Client: The target is a tetratricopeptide repeat protein from an Acidobacteriota bacterium, possibly a single domain of it.
Target sequence: MSHEKHYEKGMEHFAEDQLELAIEELKQALEANPEFGDALHALTMCYYHHGDLDQALEYGKRFRDQEPSNPLAYTSLSMIYNAKGMVPEAEEMGAKAKSAEQSDGSEH
Starting antibody Fv, VH and VL: VH: EVKLVESGGGLVKPGGSLKLSCAASGFTFSSYAMSWIRQTPEKRLEWVATINRNGNLTYYPDSVKGRFTISKDNARNTLYLQMSSLRSGDTALYYCTRPIKYSYGLEVWGQGTTVTVSS VL: DVLMTQTPLSLPVSLGDQASISCRSSQSLLDMFGNYALEWYLQKPGQSPKLLIYKASSRASGVPDRFSGSGSGTDFTLKISRVEAEDLGVYYCFQSVHFPLTFGSGTKLEIK

Modelled complex:
């Protein structure tokens, strides 16, 4: 099964609030393609909602490494650091998210 | 019908303690993070505490951290706020709230329970 | 802490007027899901607050389409196309992405 199919199944589970099943499928997507930014992002969201903040941080850092221009990478890390009580780190990531958002060139 | 009903408010002296309860019905309680919001006599709304759906992560502003404890009993569909070392600044109407699933928007509010901290 | 600044603090209107309320945050409200975690609440006298708008522009269930939210980043607006008597009360904006979670100070919508 392709990494895209695993991702699609994972997102179906996430939409049904079945976080453990979603995490399992998304990990399979990453086994097939370790640089799959969408799966890294989805795992970050799943672990954050599940309350596994250390795992959320691990995948959030990998997402940032794969997509360093994406404001969502920095916003994700900022939210995780806030949840862990790491205020200076959260503020640094928030500033980077703002900078990435401005340099994105988005006209949407 | 989705419903939240707070109770346990009252008059208490500074330094005292109270435990607020919020009875939930009409939805899958264990699937939601929940929050306490308070409204001061000056009508300001202040976030007080949040607990995640599993109950294993809790969040507080500095103004209440170490004095208040949020908890939830998923088996009894009840949210709690244990308050201690109460101060006059804690006087407020305390609301139990539930967000939209997968969002932080506070879709459901109870009627509130009043806590008055006075000498 | 994220500061939420509402303007105006008081907004006198006549029924049928268009009304516009501004909320500005000191940090971007973009969340990890790609949404702006900005909500609008209306509190009518003697009632609990009621969610009107979430994700900056989505109307909550049962909210009339005369209410619309817009904005991105740090600048957000609530518009009421034709004010009705039931719309009178205090409007609060709220950000739900950065701890501590913070409300604006409120905008009172009242009759001239």
């Amino acid at each position: 099964m392709s990494h895209e199919k695993h991702y699609e199944k994972g997102m179906e589970h996430f939409a049904e609030d079945q976080l453990e099943l979603a995490i399992e499928e998304l990990k399979q997507a990453l086994e097939a393609n370790p640089e799959f930014g969408d799966a890294l992002h989805a795992l970050t969201m799943c672990y954050y909602h599940h309350g596994d903040l250390d795992q959320a941080l691990e995948y959030g850092k990998r997402f940032r490494d794969q997509e360093p221009s994406n404001p969502l990478a920095y916003t994700s890390l900022s939210m995780i650091y806030n949840a862990k009580g790491m205020v200076p780190e959260a503020e640094e990531m928030g500033a980077k998210a703002k900078s990435a958002e401005q340099s994105d060139g988005s006209e949407h | 019908e989705v419903k939240l009903v707070e109770s346990g408010g009252g008059l208490v002296k500074p330094g005292g303690s109270l435990k607020l309860s919020c009875a939930a019905s009409g939805f899958t309680f264990s699937s939601y993070a929940m929050s306490w919001i308070r409204q001061t006599p000056e009508k300001r709304l202040e976030w007080v505490a949040t607990i995640n759906r599993n109950g294993n992560l809790t969040y507080y502003p500095d103004s209440v951290k170490g004095r208040f404890t949020i908890s939830k009993d998923n088996a009894r569909n009840t949210l709690y706020l244990q308050m201690s070392s109460l101060r006059s600044g804690d006087t407020a109407l305390y609301y139990c709230t539930r967000p939209i699933k997968y969002s932080y928007g506070l879709e459901v509010w109870g009627q509130g329970t009043t806590v008055t901290v006075s000498s | 802490d994220v500061l939420m600044t509402q303007t105006p603090l008081s907004l006198p209107v006549s029924l049928g007027d268009q009304a516009s309320i501004s909320c500005r945050s000191s940090q971007s409200l973009l969340d990890m899901f790609g949404n702006y975690a900005l909500e609008w609440y209306l509190q009518k006298p003697g009632q609990s607050p009621k969610l009107l708008i979430y994700k900056a522009s989505s109307r909550a269930s049962g909210v009339p389409d005369r209410f619309s939210g817009s904005g991105s980043g740090t600048d957000f607006t609530l518009k009421i196309s034709r004010v009705e008597a039931e719309d009178l009360g205090v409007y609060y904006c709220f950000q739900s992405v950065h701890f501590p979670l913070t409300f604006g100070s409120g905008t009172k919508l009242e009759i001239k």
Structures and binding verdicts alike are computed from predicted interfaces; none is measured. Take L:D31T/L:M32R first, two neighbors in CDR-L1. How does that candidate fare against the starting design?

Consultant: Predicted binding is sharply reduced, so the starting design remains the incumbent. Numbering is sequential along each chain, and residues without an H: or L: prefix are the target's. In the incumbent, L:D31 rests against M79, while L:M32 sits among M45, Y48, S76 and M79 and makes a backbone hydrogen bond to H41. With both mutations, the model finds no dependable placement for the loop. A charged arginine probably suits that largely greasy pocket poorly, but the pair leaves the blame unassigned.

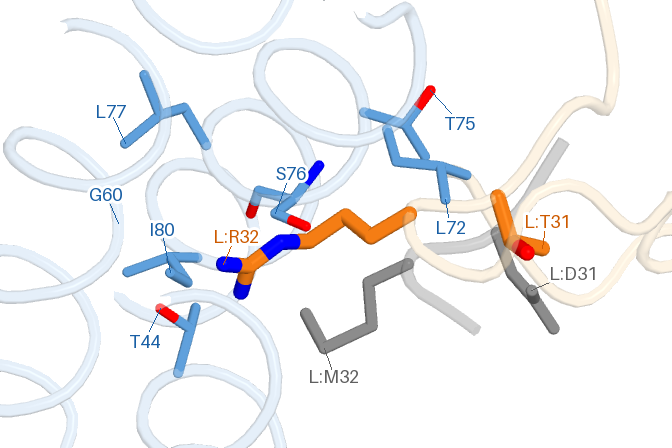
L:D31T and L:M32R laid onto the earlier design's pose, near target residues T44, S76 and I80, with old side chains gray, new ones orange and the target's residues blue. Dashes in these pictures mark polar contacts in a single prediction; the text goes by what most predictions agree on, which may be fewer bonds.

Client: Still in CDR-L1, what about L:L30F/L:F33N, which enlarges one hydrophobic residue and replaces an aromatic one with a polar amide?

Consultant: This candidate is much less likely to bind, by the model, and the incumbent stands. Before the change, L:L30 touches P71, L72 and E101, and L:F33 lies against M45 and H49. Afterward, neither residue has a placement that can be trusted. Losing the aromatic ring at L:33 may hurt, though the two mutations were not separated.

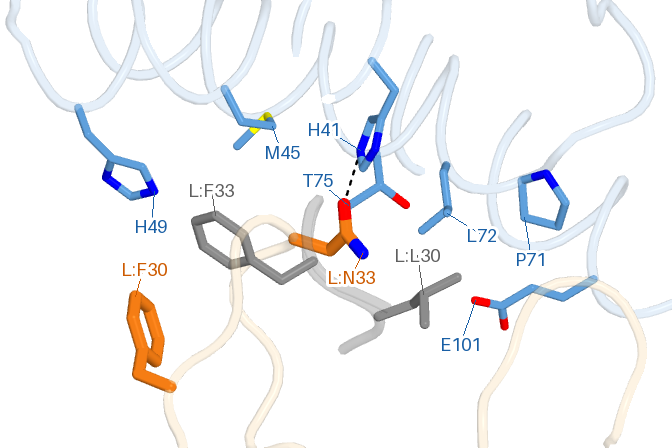
L:L30F and L:F33N, with target residues M45, H49, P71 and L72 among those drawn.

Client: Next, L:N35D/L:F99Y, one mutation in CDR-L1 and one in CDR-L3?

Consultant: It comes out ahead in the prediction by a clear margin and becomes the incumbent, carrying both mutations. L:35 has no lasting contact with the target as either N or D. L:F99 leans on N82 and A83; L:Y99 stays against N82 and gains a backbone hydrogen bond to it, but loses A83. The new bond may help, yet the contacts cannot say how much each mutation contributes.

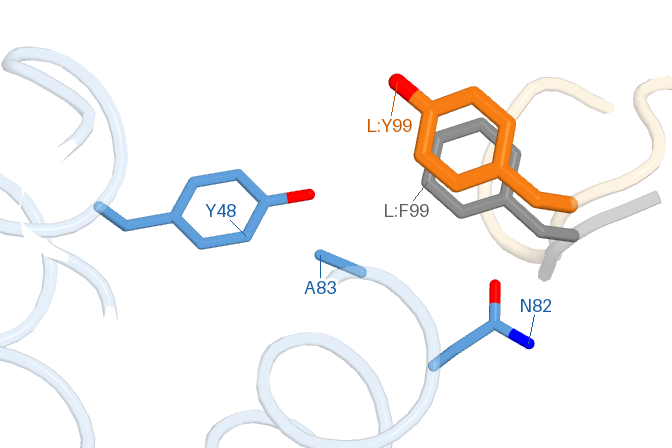
L:F99Y beside target residues Y48, N82 and A83.

Client: From that incumbent, consider L:H98K/L:Y99F. It puts a lysine in CDR-L3 and returns L:99 to phenylalanine.

Consultant: Predicted affinity decreases by a large amount, and the incumbent is kept. L:H98 had only a slight contact with N82, while L:Y99 had its backbone hydrogen bond and side-chain contact there. In the new candidate, the modelled positions of both residues are too uncertain to interpret. The contacts therefore don't show which mutation is at fault.

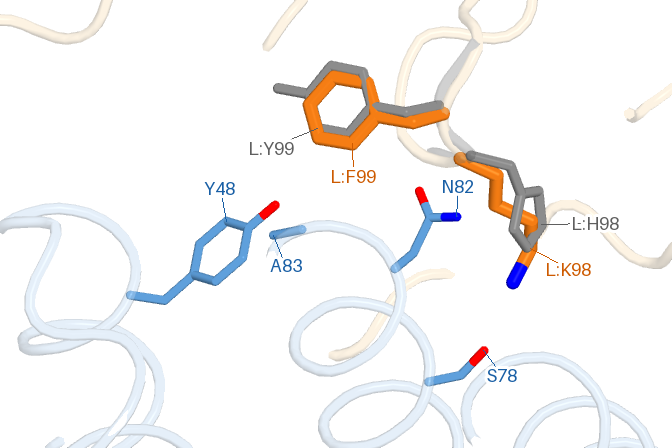
L:H98K and L:Y99F laid onto the earlier design's pose, near target residues Y48, S78, N82 and A83.

Client: Then L:H98K alone, leaving L:Y99 in place?

Consultant: That is computed to be strongly unfavorable too, so the incumbent does not change. The lysine by itself is enough to spoil the prediction in this background. L:H98 gave up little direct contact, only its light touch on N82, and the lysine's own position is unreliable. The contacts offer no clear reason for so large a drop.

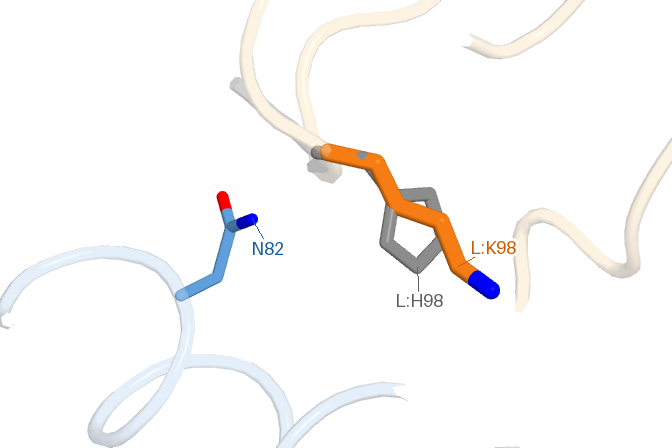
L:H98K laid onto the earlier design's pose, near target residue N82.

Client: Back to CDR-L1: L:D31H, which swaps an acidic side chain for an imidazole?

Consultant: The candidate falls far behind in the prediction, and L:D31 stays. The histidine still touches M79, so the local contact survives. L:L30 even gains P71 and T75. Elsewhere, however, H:Y102 leaves F14 and L:Y99 loses its backbone hydrogen bond to N82. Those distant losses may matter more than anything at L:31 itself, but that is only an inference.

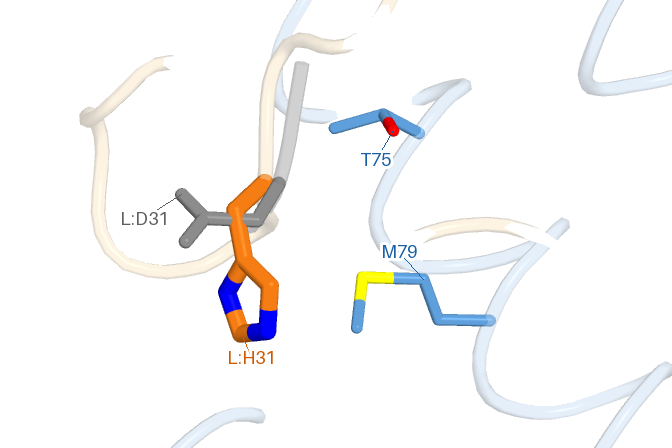
L:D31H beside target residues T75 and M79.

Client: Now H:Y104F/L:Y99F. Each mutation removes a hydroxyl, one in CDR-H3 and the other in CDR-L3.

Consultant: Predicted binding is greatly improved, and both mutations enter the incumbent. H:104 goes from a slight contact with M79 to a slight one with Y48. L:F99 keeps the backbone hydrogen bond to N82 without its former side-chain contact. Meanwhile H:Y102 gains a hydrogen bond to the backbone of F14. Less polarity at H:104 may suit its surroundings, but this pair does not isolate the cause.

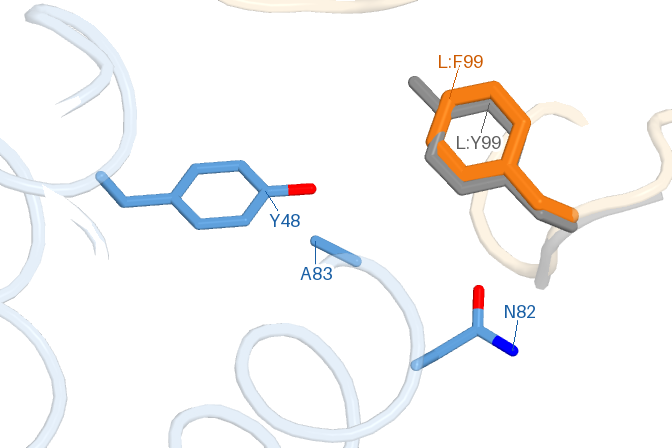
L:Y99F beside target residues Y48, N82 and A83.

Client: In this new background, what does L:H98K do?

Consultant: This time it is computed to be favorable, by a clear margin, and it joins the incumbent. L:K98 now forms a hydrogen bond to S78 and lies along S78, M79 and N82, where the histidine only brushed N82. H:F104 also settles against Y48. This candidate differs from the earlier L:H98K/L:Y99F one only by having F rather than Y at H:104, so the lysine's effect depends on that residue.

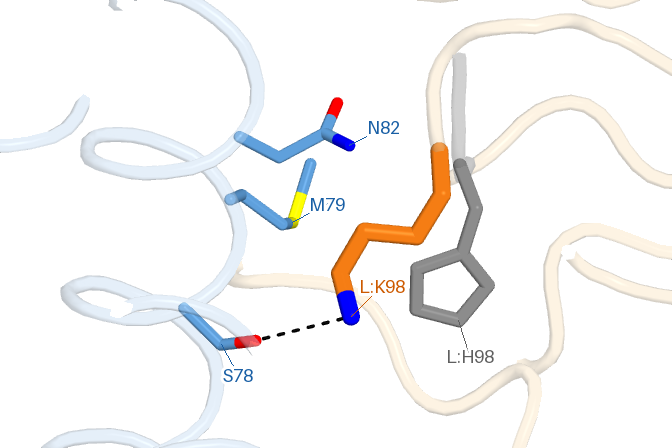
L:H98K beside target residues S78, M79 and N82.

Client: Turning to CDR-H2, how about H:L57Q, a polar side chain in place of a greasy one?

Consultant: It is less likely to bind, by the model, and H:L57 is retained. The glutamine still reaches G51 and L53 and even adds a hydrogen bond to the backbone of G51. Against that, L:K98 loses its contacts with S78 and M79. A leucine is probably the better neighbor for L53, and the extra hydrogen bond does not make up the difference.

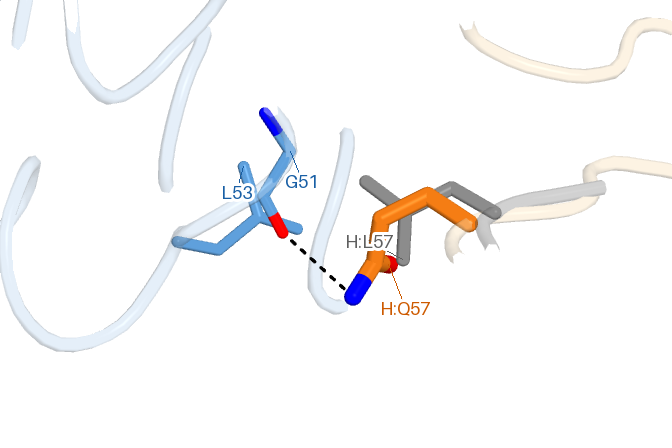
H:L57Q beside target residues G51 and L53.

Client: What if the lysine at L:98 becomes an aromatic residue, L:K98Y?

Consultant: Predicted binding is essentially unchanged, so the incumbent keeps its lysine. The tyrosine reproduces the whole contact set: the hydrogen bond to S78 and the contacts with S78, M79 and N82. A positive charge therefore seems unnecessary here.

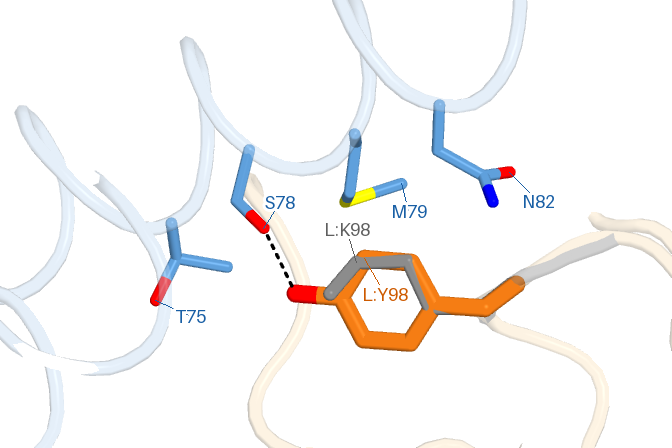
L:K98Y beside target residues T75, S78, M79 and N82.

Client: And H:S31K/L:M32W, a lysine in CDR-H1 together with a bulky aromatic in CDR-L1?

Consultant: This candidate comes out behind in the prediction, and neither mutation is adopted. On paper, both residues gain: H:K31 lies against D17, which H:S31 scarcely reached, and L:W32 keeps every contact of the methionine while adding T44. But L:D31 leaves M79, and L:K98 loses its hydrogen bond to S78. The tryptophan's size may disturb its neighbors, though the pair prevents a firm assignment.

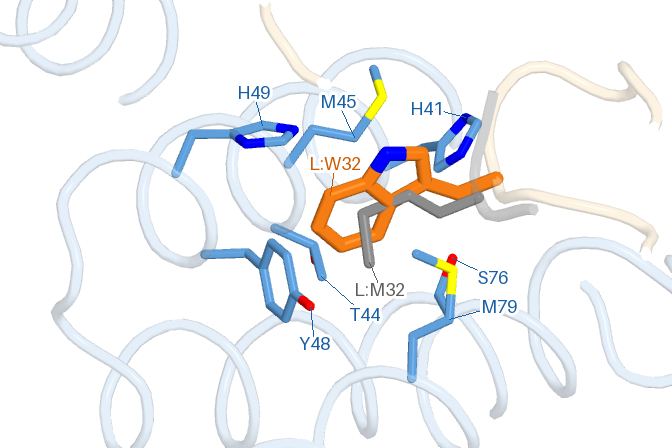
L:M32W beside target residues H41, T44, M45, Y48 and M79.

Client: Would a polar side chain of similar length do at that position, as in L:M32Q?

Consultant: The mutation is computed to be highly unfavorable, and L:M32 stays. The methionine's contacts with M45, Y48, S76 and M79, along with its backbone hydrogen bond to H41, give way to a loop the model cannot place reliably. Since this is a single mutation, the loss belongs to L:32. Polarity is the likely problem, as glutamine is close to methionine in size.

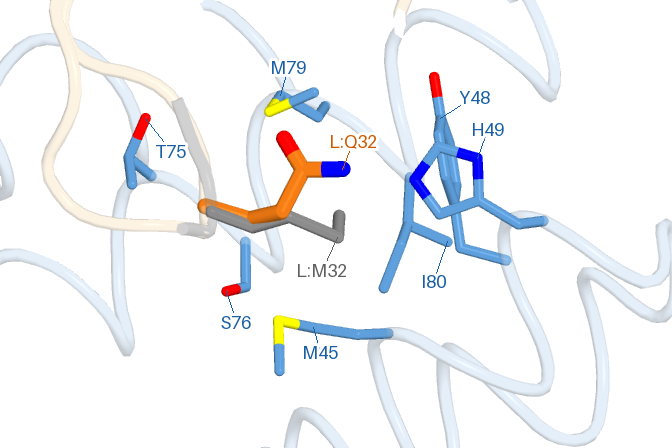
L:M32Q laid onto the earlier design's pose, near target residues M45, Y48, S76 and M79.

Client: Try the same amide at the other loop, L:K98Q?

Consultant: Predicted affinity neither increases nor decreases appreciably, and the incumbent is kept. L:Q98 forms hydrogen bonds to S78 and N82 and stays against N82, but gives up M79. Here an uncharged polar side chain does about as well as lysine, perhaps because the neighboring S78 and N82 are polar themselves.

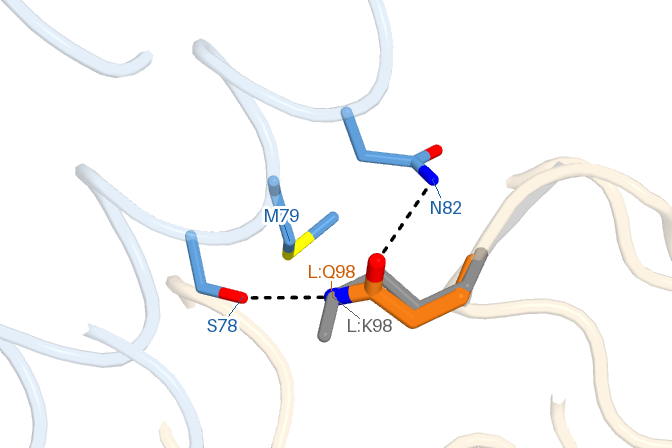
L:K98Q beside target residues S78, M79 and N82.

Client: Consider H:Y102M/L:L30W, which removes an aromatic residue from CDR-H3 and adds one to CDR-L1.

Consultant: Predicted binding is heavily reduced, and the incumbent stands. H:Y102 touches F14, L19 and H49 and forms hydrogen bonds to D17 and the backbone of F14. The methionine keeps the hydrophobic contacts and gains a backbone hydrogen bond to H49, but cannot replace the hydroxyl. L:W30 holds on to L72 while losing T75, including a backbone hydrogen bond. Either change could be responsible.

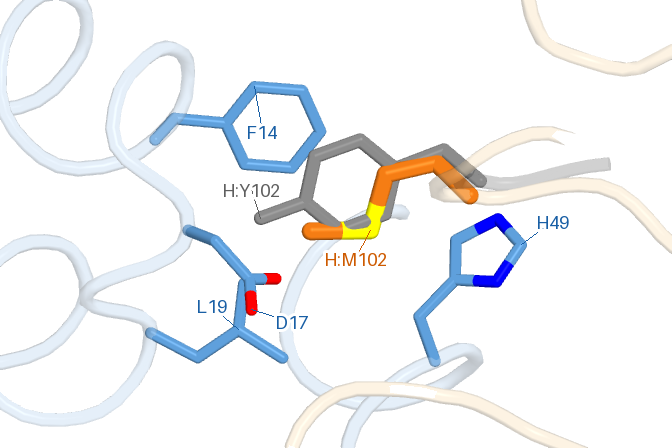
H:Y102M beside target residues F14, D17, L19 and H49.

Client: Next, H:Y59V/L:V97F, shrinking a CDR-H2 side chain and enlarging one in CDR-L3?

Consultant: The model sees no real difference, so the incumbent is not replaced. H:V59 loses the tyrosine's contact with A83, while L:F97 stays against M79 as the valine did. Around them, H:N52 and H:N54 gain hydrogen bonds at H50, and H:N56 loses its bond to the backbone of G51. These shifts may offset one another.

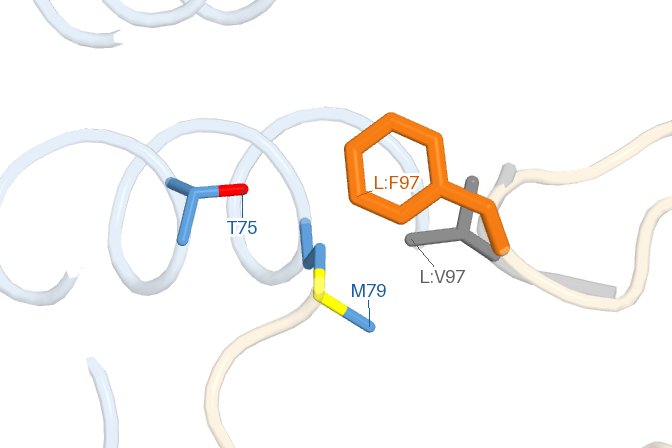
L:V97F beside target residues T75 and M79.

Client: What of H:Y59W/L:K98N, a larger aromatic in CDR-H2 and a shorter polar residue in CDR-L3?

Consultant: It is about as likely to bind as the incumbent, by the model, and is not carried forward. H:W59 keeps A83 and adds a hydrogen bond to its backbone. L:N98 is probably too short to do the lysine's work: it only grazes N82, and the S78 hydrogen bond is gone. A gain at one site may cover a loss at the other.

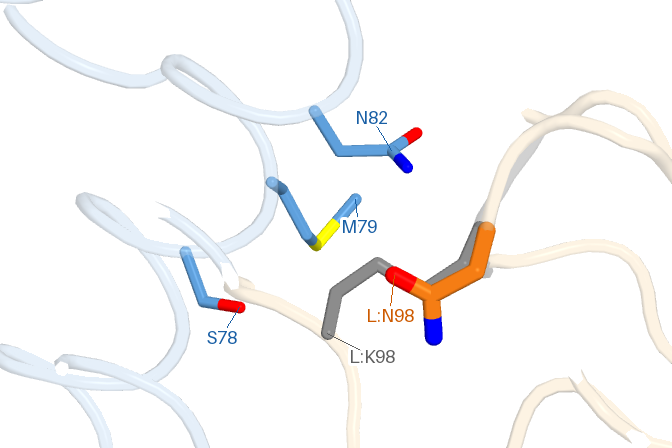
L:K98N beside target residues S78, M79 and N82.

Client: And H:N56D in CDR-H2, nearly the same size but negatively charged?

Consultant: The candidate is far less likely to bind, by the model, and H:N56 is kept. The asparagine's hydrogen bond to the backbone of G51 disappears, the aspartate finds no lasting contact, and the whole predicted pose changes. With size almost constant, the added negative charge is the likely cause.

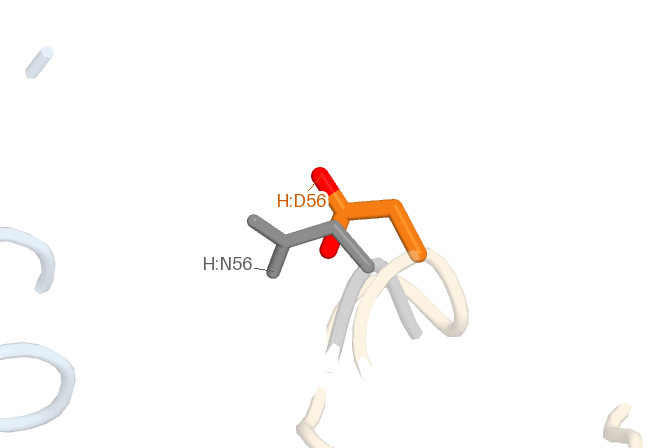
H:N56D with the old binder laid onto the new pose, where no target residue is close enough to be drawn.

Client: Which design is best overall, then?

Consultant: The incumbent set by L:H98K. It carries L:N35D, H:Y104F and L:H98K relative to the start, with L:99 back to its original phenylalanine, and its predicted binding is far better than the starting design's.
Best design, VH and VL: VH: EVKLVESGGGLVKPGGSLKLSCAASGFTFSSYAMSWIRQTPEKRLEWVATINRNGNLTYYPDSVKGRFTISKDNARNTLYLQMSSLRSGDTALYYCTRPIKYSFGLEVWGQGTTVTVSS VL: DVLMTQTPLSLPVSLGDQASISCRSSQSLLDMFGDYALEWYLQKPGQSPKLLIYKASSRASGVPDRFSGSGSGTDFTLKISRVEAEDLGVYYCFQSVKFPLTFGSGTKLEIK

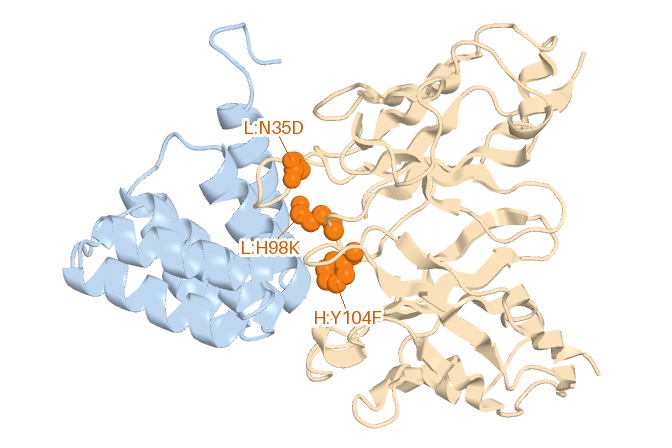
The whole final complex, with the target pale blue, the binder pale orange and the side chains that differ from the start shown as orange spheres.

Client: So what does this target want from a binder?

Consultant: The predictions favor a hydrophobic, flexible side chain at L:32, among M45, Y48 and M79. Glutamine fails there alone, arginine fails in a pair, and tryptophan is set back in a pair despite good contacts. Next to it, L:D31 is best left alone, even though its contacts don't explain why histidine does so badly.

On the heavy chain, the predictions favor leucine at H:57, against G51 and L53, and a neutral asparagine at H:56; aspartate there is to be avoided. At H:104, phenylalanine is the choice, because lysine at L:98 helps only with it in place. Given that phenylalanine, L:98 is forgiving: lysine, tyrosine and glutamine score alike, so reach and some polarity seem to matter more than charge.

Other lessons are less certain. H:Y102, L:L30 and L:F33 make rich contacts, and every candidate altering them does much worse, but always with two mutations at once. H:59 and L:97 look tolerant, again only from pairs. H:R53 and H:K101 form salt bridges with D17, which suggests keeping positive charge there, although neither position was varied.